The target is a BON domain-containing protein from Nitrogeniibacter, and the sequence shown may represent just one domain of it. Its binding site lies mainly on β-strands and adjoining loops, where hydrophobic side chains sit among charged ones. The binder is a nanobody (VHH).

Target sequence: MNTRLAYAAVLVTTAAAFGLARPVSAGDAGSFYRMAMSEAAADAAIKGKVEAVLAMERTLHGTDILVDVKGGVILLSGEVDTAGQRDKAGRLASGVEGVKKVMNELMVGEHG

Starting nanobody: DVQLVESGGGLVQAGGSLRLSCAASGFTLSDNSMYWGRQAPGKGREWVSGIHHYFGIKAYASSVKGRFTISRDNAKNTLYLQMNNLKPEDTALYYCVKAVSIVDEDGNVVTLSHYWGQGTQVTVSS

Predicted complex (target, then binder):
Amino acid sequence: MNTRLAYAAVLVTTAAAFGLARPVSAGDAGSFYRMAMSEAAADAAIKGKVEAVLAMERTLHGTDILVDVKGGVILLSGEVDTAGQRDKAGRLASGVEGVKKVMNELMVGEHG
Amino acid sequence: DVQLVESGGGLVQAGGSLRLSCAASGFTLSDNSMYWGRQAPGKGREWVSGIHHYFGIKAYASSVKGRFTISRDNAKNTLYLQMNNLKPEDTALYYCVKAVSIVDEDGNVVTLSHYWGQGTQVTVSS
Repeated sequence: MNTRLAYAAVLVTTAAAFGLARPVSAGDAGSFYRMAMSEAAADAAIKGKVEAVLAMERTLHGTDILVDVKGGVILLSGEVDTAGQRDKAGRLASGVEGVKKVMNELMVGEHG
Repeated sequence: DVQLVESGGGLVQAGGSLRLSCAASGFTLSDNSMYWGRQAPGKGREWVSGIHHYFGIKAYASSVKGRFTISRDNAKNTLYLQMNNLKPEDTALYYCVKAVSIVDEDGNVVTLSHYWGQGTQVTVSS
């Protein structure tokens, strides 16, 4: 986690792999442009990563999985076809950095 | 004993609205994740909407998002589904569903099974 650049808010990064970094003032010449990430911003980043991991998994293609994140807790909602898919989605979500807990509430559907 | 009693179904013209109710007994509704499911003629059961007990997060199947609203009244131990702009493809038997979950070794919650009510019929004519 480095030195330079950044988007979004991108205004800063505090020294070293952050623990909770406090914002650095704009007067820190040559320092990392840093912003303390809000809980909502951290949750949005986690949500995107979880969604990406689920979307890349072939065995979950065609399922309708909804991801919500609050305070690092993941909620998986919607429907999958098999218990294996439910369990796979939960495992993939739990492996994402920053995830504290997974609430795997996927319904395994019945096909008529 | 868990009981889920749905009501509020009926016949309605396309574009119309209905509000479904689910009276729950044998458990505290707000302590449990609750769903609405449906079964259209000749099809399997499908998840429609859920309300998560933690944080009260609401989720909707893409086919109903923007038209249906899940809610609950904790004092009455009752779950609701407000259905607006109904379409013929919404015709189904609608079920109130209670999630049955476990906590695994890592502290994660997994929903393993469900209690289903008897259902209330919604028929949308074109």

All structures and effects on binding described here are computed, not measured. Numbering is sequential along each chain and follows no antibody scheme.

In the starting model, the binder's CDR3 pairs backbone to backbone with target V102 and N104. CDR1 and CDR2 hydrogen-bond to target E105, while framework residues W47 and W116 rest against target M107. Each variant is made from, and compared with, the best design so far, called the reference.

## Variant 1: positions 33, 57 and 111

Carrying S to Y at position 33, I to R at position 57 and T to N at position 111, the binder is predicted to be severely impaired. In the reference, S33 hydrogen-bonds to target E105, I57 lies against target D68 and L75, and the T111 backbone bonds to target R86 and N104. The variant cannot be placed reliably, so its contacts are unknown, and no single mutation can be blamed.

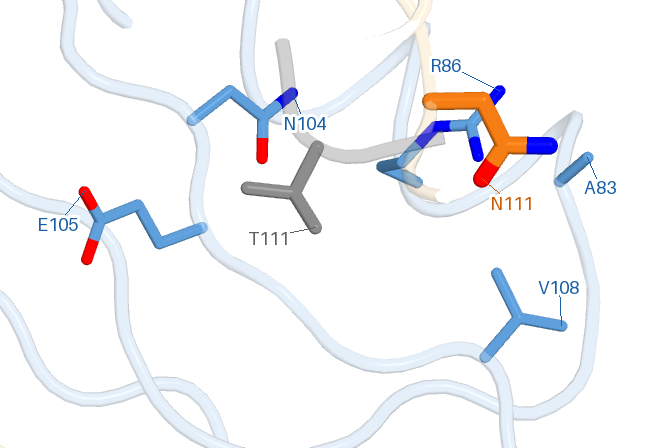
T to N at position 111, overlaid on the reference pose, with the old side chain gray, the new one orange and target residues, including R86, N104 and E105, blue. Only one of the repeated predictions is pictured each time, with dashes for its possible hydrogen bonds; the discussion ignores those that don't recur across predictions.

## Variant 2: position 35

For Y to S at position 35, the model expects binding to fall. This CDR1 tyrosine packs against target M107 and hydrogen-bonds to the backbone of target E105. Serine loses the bond and only grazes the methionine, which suggests that it is too short to fill the space. Tyrosine stays in the reference.

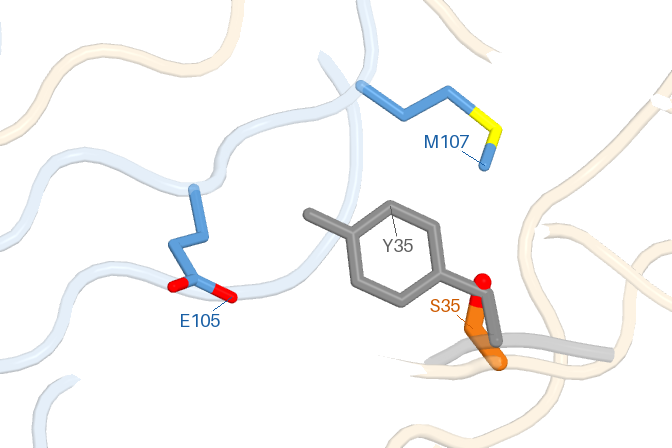
Y to S at position 35, with target E105 and M107.

## Variant 3: position 52

The mutation H to N at position 52 seems, in the model, to help binding. Like histidine, asparagine at this CDR2 site hydrogen-bonds to target E105 and touches target L75, although contact with target M103 is lost. The smaller amide may suit the geometry beside the glutamate better, but no added contact explains the gain. N52 is carried forward.

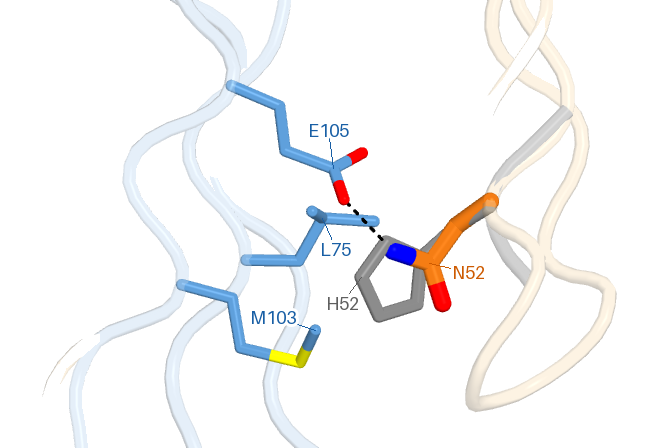
H to N at position 52, with target L75, M103 and E105.

## Variant 4: position 55

Applied to the reference, F to Y at position 55 is predicted to be roughly neutral. Either ring at this CDR2 position lies against target K70 and V73, and tyrosine also reaches target M103. The hydroxyl and the extra contact apparently add little, and the reference is unchanged.

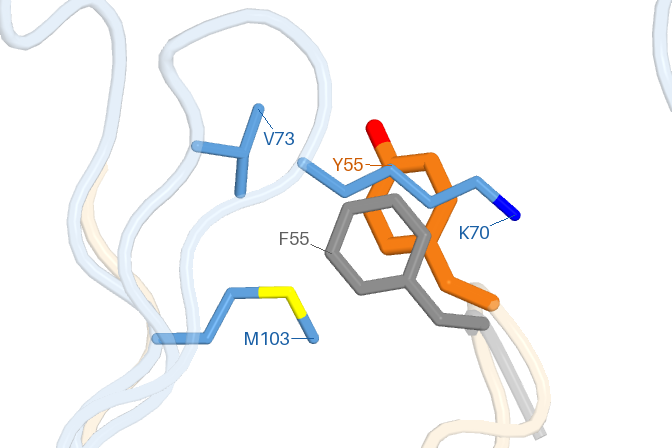
F to Y at position 55, with target K70, V73 and M103.

## Variant 5: position 58

After K to T at position 58, the binder is expected to show about the same affinity as the reference. Neither residue at this CDR2 position makes a lasting contact with the target, which probably explains why removing the charge matters so little. Lysine is retained.

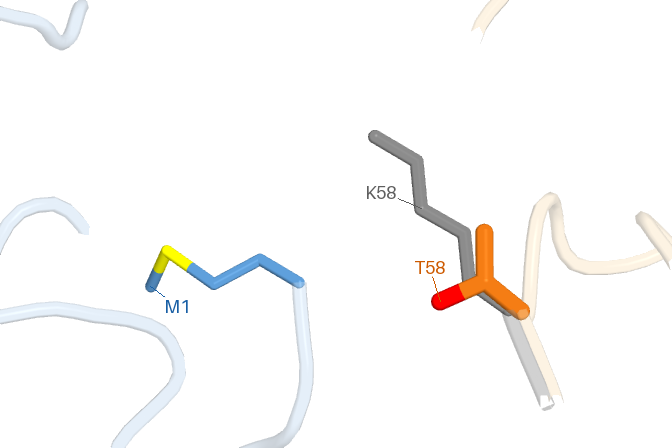
K to T at position 58, with target M1.

## Variant 6: position 55

With F to L at position 55, computed affinity increases. Leucine preserves the packing against target K70 and V73, reaches target M103, and forms a hydrogen bond from its backbone to K70. Binder N52 also comes into contact with M103.

Tyrosine reaches the same methionine without benefit, so that contact alone is an unlikely cause. More plausibly, a smaller, branched side chain lets CDR2 settle closer while still covering nonpolar surface. L55 joins N52 in the reference.

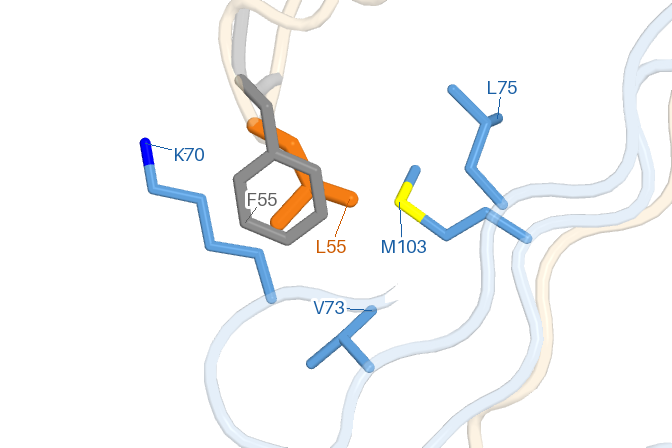
F to L at position 55, with target K70, V73, L75 and M103.

## Variant 7: position 110

Carrying V to T at position 110, the binder is essentially unchanged in predicted binding. These side chains are similar in shape, and both pack from CDR3 against target R86, so the hydroxyl appears tolerated. Binder N108 loses its packing against target V102 at no evident cost. The mutation is not adopted.

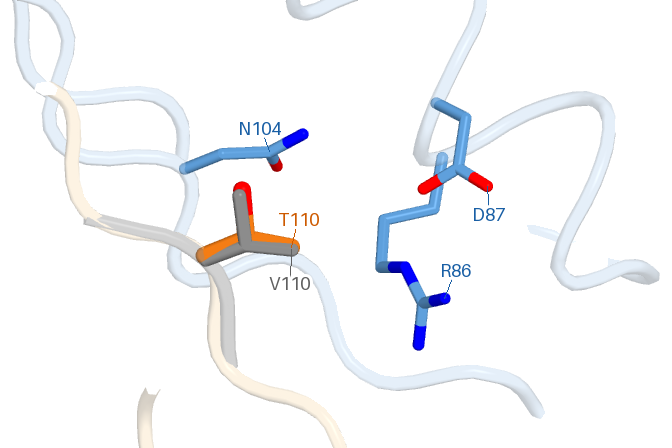
V to T at position 110, with target R86, D87 and N104.

## Variant 8: positions 35, 59 and 111

For Y to H at position 35, A to W at position 59 and T to R at position 111, the model expects binding to fall sharply. In the reference, Y35 engages target E105 and M107, A59 in CDR2 brushes target L66 and S77, and T111 pairs with target N104. The bulk of tryptophan or arginine could crowd the interface, but no dependable pose emerges and the effects cannot be separated. The reference stands.

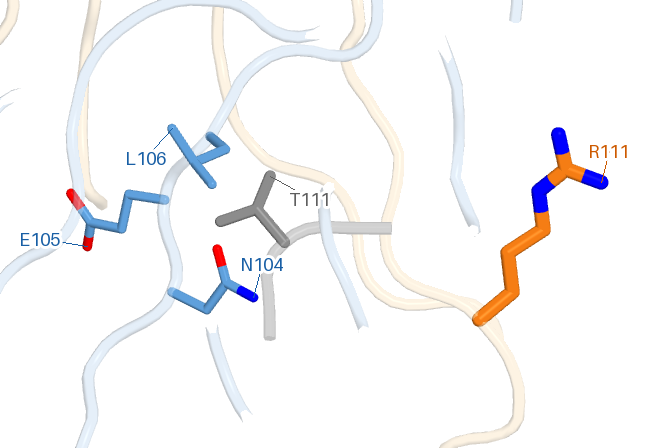
T to R at position 111, overlaid on the reference pose, with target N104, E105 and L106.

## Variant 9: positions 33, 35 and 57

Together, S to N at position 33, Y to A at position 35 and I to V at position 57 seem to hurt modelled binding badly. They alter a hydrogen-bond partner of target E105 and shorten side chains that cover target M107, D68 and L75. Lost packing is a reasonable inference, though the variant's placement is too uncertain to confirm it. None is kept.

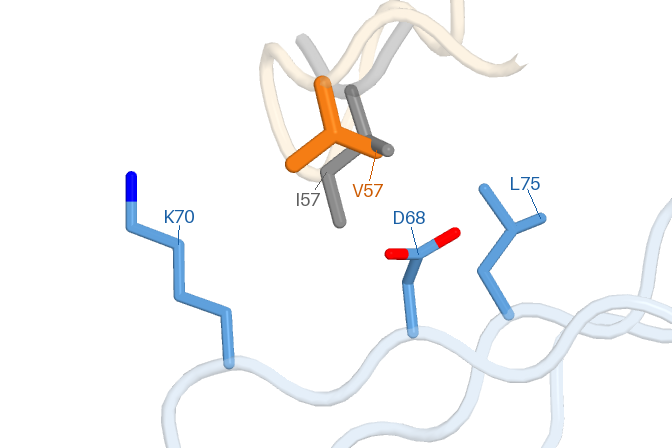
I to V at position 57, with target D68, K70 and L75.

## Variant 10: positions 35, 55 and 108

Applied to the reference, Y to M at position 35, L to H at position 55 and N to G at position 108 are predicted to disfavor binding strongly. M35 touches target E105 but lacks tyrosine's hydrogen bond and its contact with target M107. H55 holds none of leucine's contacts, and G108 in CDR3 gives up the hydrogen bond and packing with target V102.

Elsewhere, binder Y54 gains contact with target V73, while binder N52 parts from target M103. The loss may be shared among several sites, and the variant is set aside.

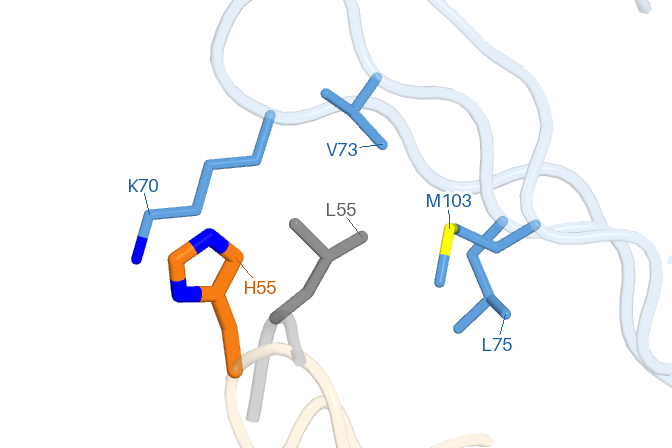
L to H at position 55, with target K70, V73, L75 and M103.

## Variant 11: positions 29, 35 and 54

After L to V at position 29, Y to H at position 35 and Y to E at position 54, the binder is expected to gain affinity. In CDR2, E54 retains tyrosine's packing against target M103 and adds a salt bridge to target K101. H35 still covers target M107, although the bond to the backbone of target E105 disappears. Position 29, in CDR1, has no persistent target contact before or after.

The new charge pair is a plausible contributor, but no variant isolates it. All three mutations enter the reference.

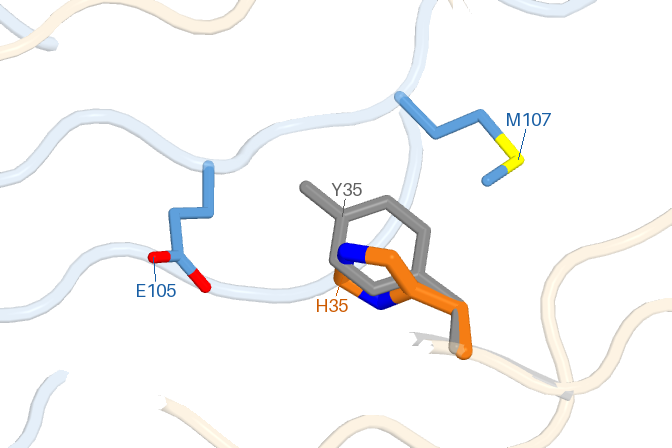
Y to H at position 35, with target E105 and M107.

## Variant 12: position 109

With V to N at position 109, computed affinity roughly matches the reference. This CDR3 residue keeps its backbone pairing with target V102 and N104 and its packing against target M103, and gains a hydrogen bond to target K101. That bond may only repay the cost of taking polar groups out of water. Valine stays.

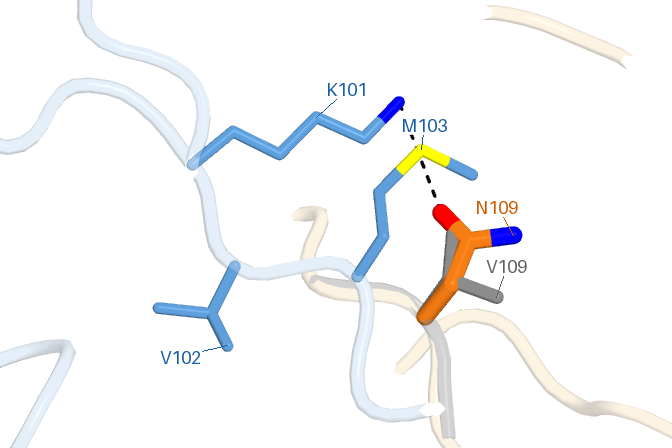
V to N at position 109, with target K101, V102 and M103.

## Variant 13: position 107

Carrying G to D at position 107, the nanobody is predicted to bind about as well as before. Like glycine, aspartate at this CDR3 site only skims target K101, and no salt bridge forms. Merely placing an opposite charge nearby appears insufficient, and glycine is retained.

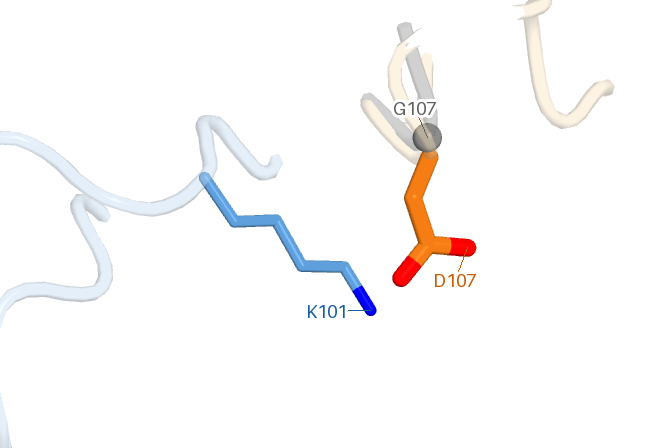
G to D at position 107, with target K101.

## Variant 14: position 33

For S to D at position 33, the model expects binding to hold. Aspartate trades serine's hydrogen bond to target E105 for a contact that brings two negative charges together, and binder L55 loses its packing against target K70. Both changes look unfavorable, so the contacts do not explain the tolerance. Serine stays.

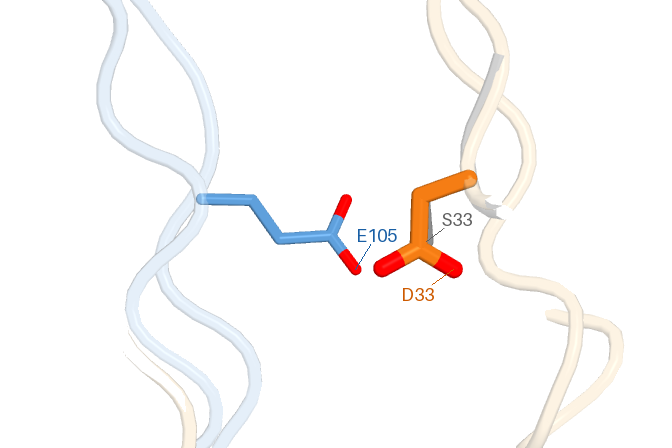
S to D at position 33, with target E105.

## Variant 15: position 97

The mutation V to I at position 97 seems to matter little for predicted binding. At the base of CDR3, valine scarcely reaches target M107, whereas the longer isoleucine packs against it. Binder H35, W47, H114 and W116 already surround that methionine, perhaps leaving little to gain. The mutation is not carried forward.

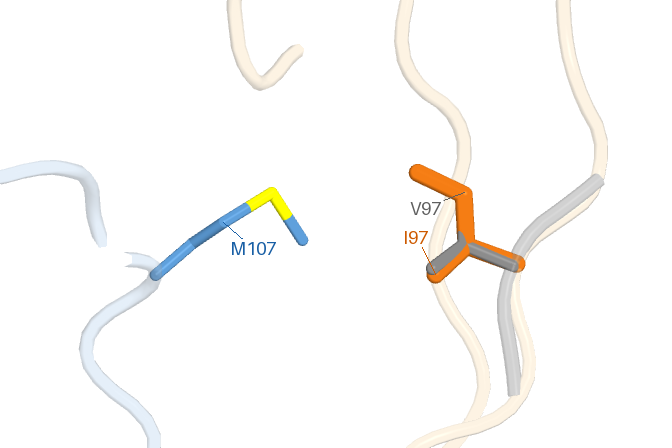
V to I at position 97, with target M107.

## Variant 16: position 111

Applied to the reference, T to F at position 111 disfavors binding in the model. Backbone pairing with target N104 survives, but the hydrogen bond from the binder's backbone to target R86 is lost. New packing, of F111 against target E105 and of binder V97 against target M107, does not compensate. The large ring may shift this stretch of CDR3 away from the arginine. Threonine is retained.

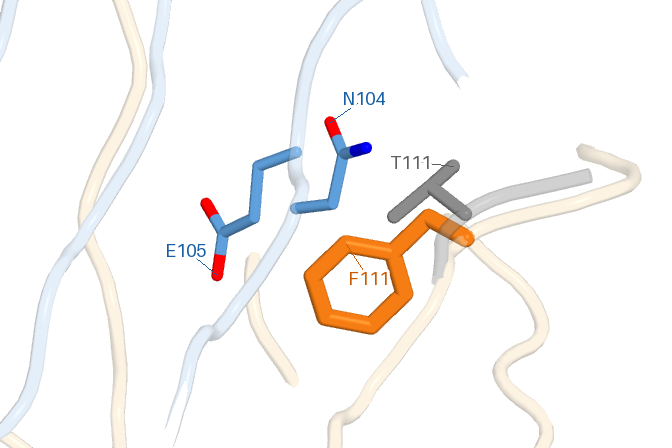
T to F at position 111, with target N104 and E105.

## Variant 17: position 109

After V to T at position 109, the expected affinity is on a par with the reference. Threonine loses the packing against target M103 but maintains the backbone bonds to target V102 and N104. Since valine, asparagine and threonine fare alike, this position probably contributes chiefly through its main chain. The reference keeps valine.

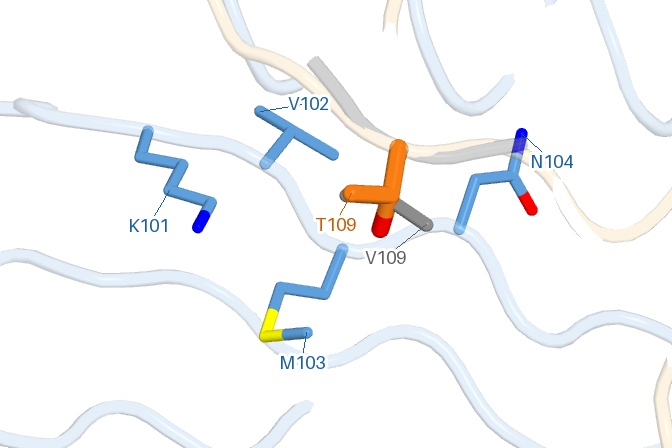
V to T at position 109, with the reference overlaid on the variant's pose beside target K101, V102, M103 and N104.

## What the target favors

The best design is variant 11, which carries V29, H35, N52, E54 and L55. It is predicted to bind far better than the starting nanobody, and its interface is modelled with confidence.

Final nanobody: DVQLVESGGGLVQAGGSLRLSCAASGFTVSDNSMHWGRQAPGKGREWVSGINHELGIKAYASSVKGRFTISRDNAKNTLYLQMNNLKPEDTALYYCVKAVSIVDEDGNVVTLSHYWGQGTQVTVSS

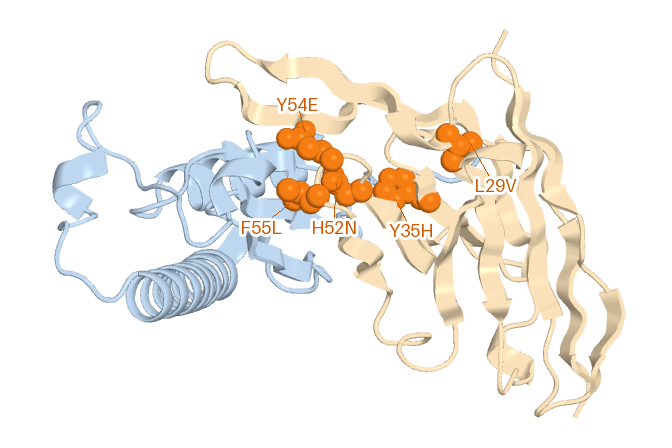
The final complex, with the target pale blue, the binder pale orange and the side chains that differ from the start as orange spheres.

The predictions favor a binder whose CDR3 pairs with target V102 and N104 through the backbone at positions 109 and 111, supported by a hydrogen bond from N108. Positions 109 and 110 accept compact side chains, polar or nonpolar. At 111, threonine, with its backbone bond to target R86, is preferred to a bulky phenylalanine.

In CDR2, the favored residues are a small amide at 52 facing target E105 and a leucine at 55 against target K70, V73 and M103. Glutamate at 54 pairs with target K101, though its benefit is seen only in combination. Position 35 appears to need a ring, tyrosine or histidine, that reaches target M107. Binder W47, I57, H114 and W116 supply further packing, but their individual contributions are untested.

The predictions argue against shrinking position 35 to serine, and against the combined changes that disturb several established contacts among binder positions 33, 35, 55, 57, 108 and 111. Extra contacts at 97 or 109 bring no clear gain. They favor keeping the backbone pairing and the cover over target M107 intact while refining the fit of CDR2.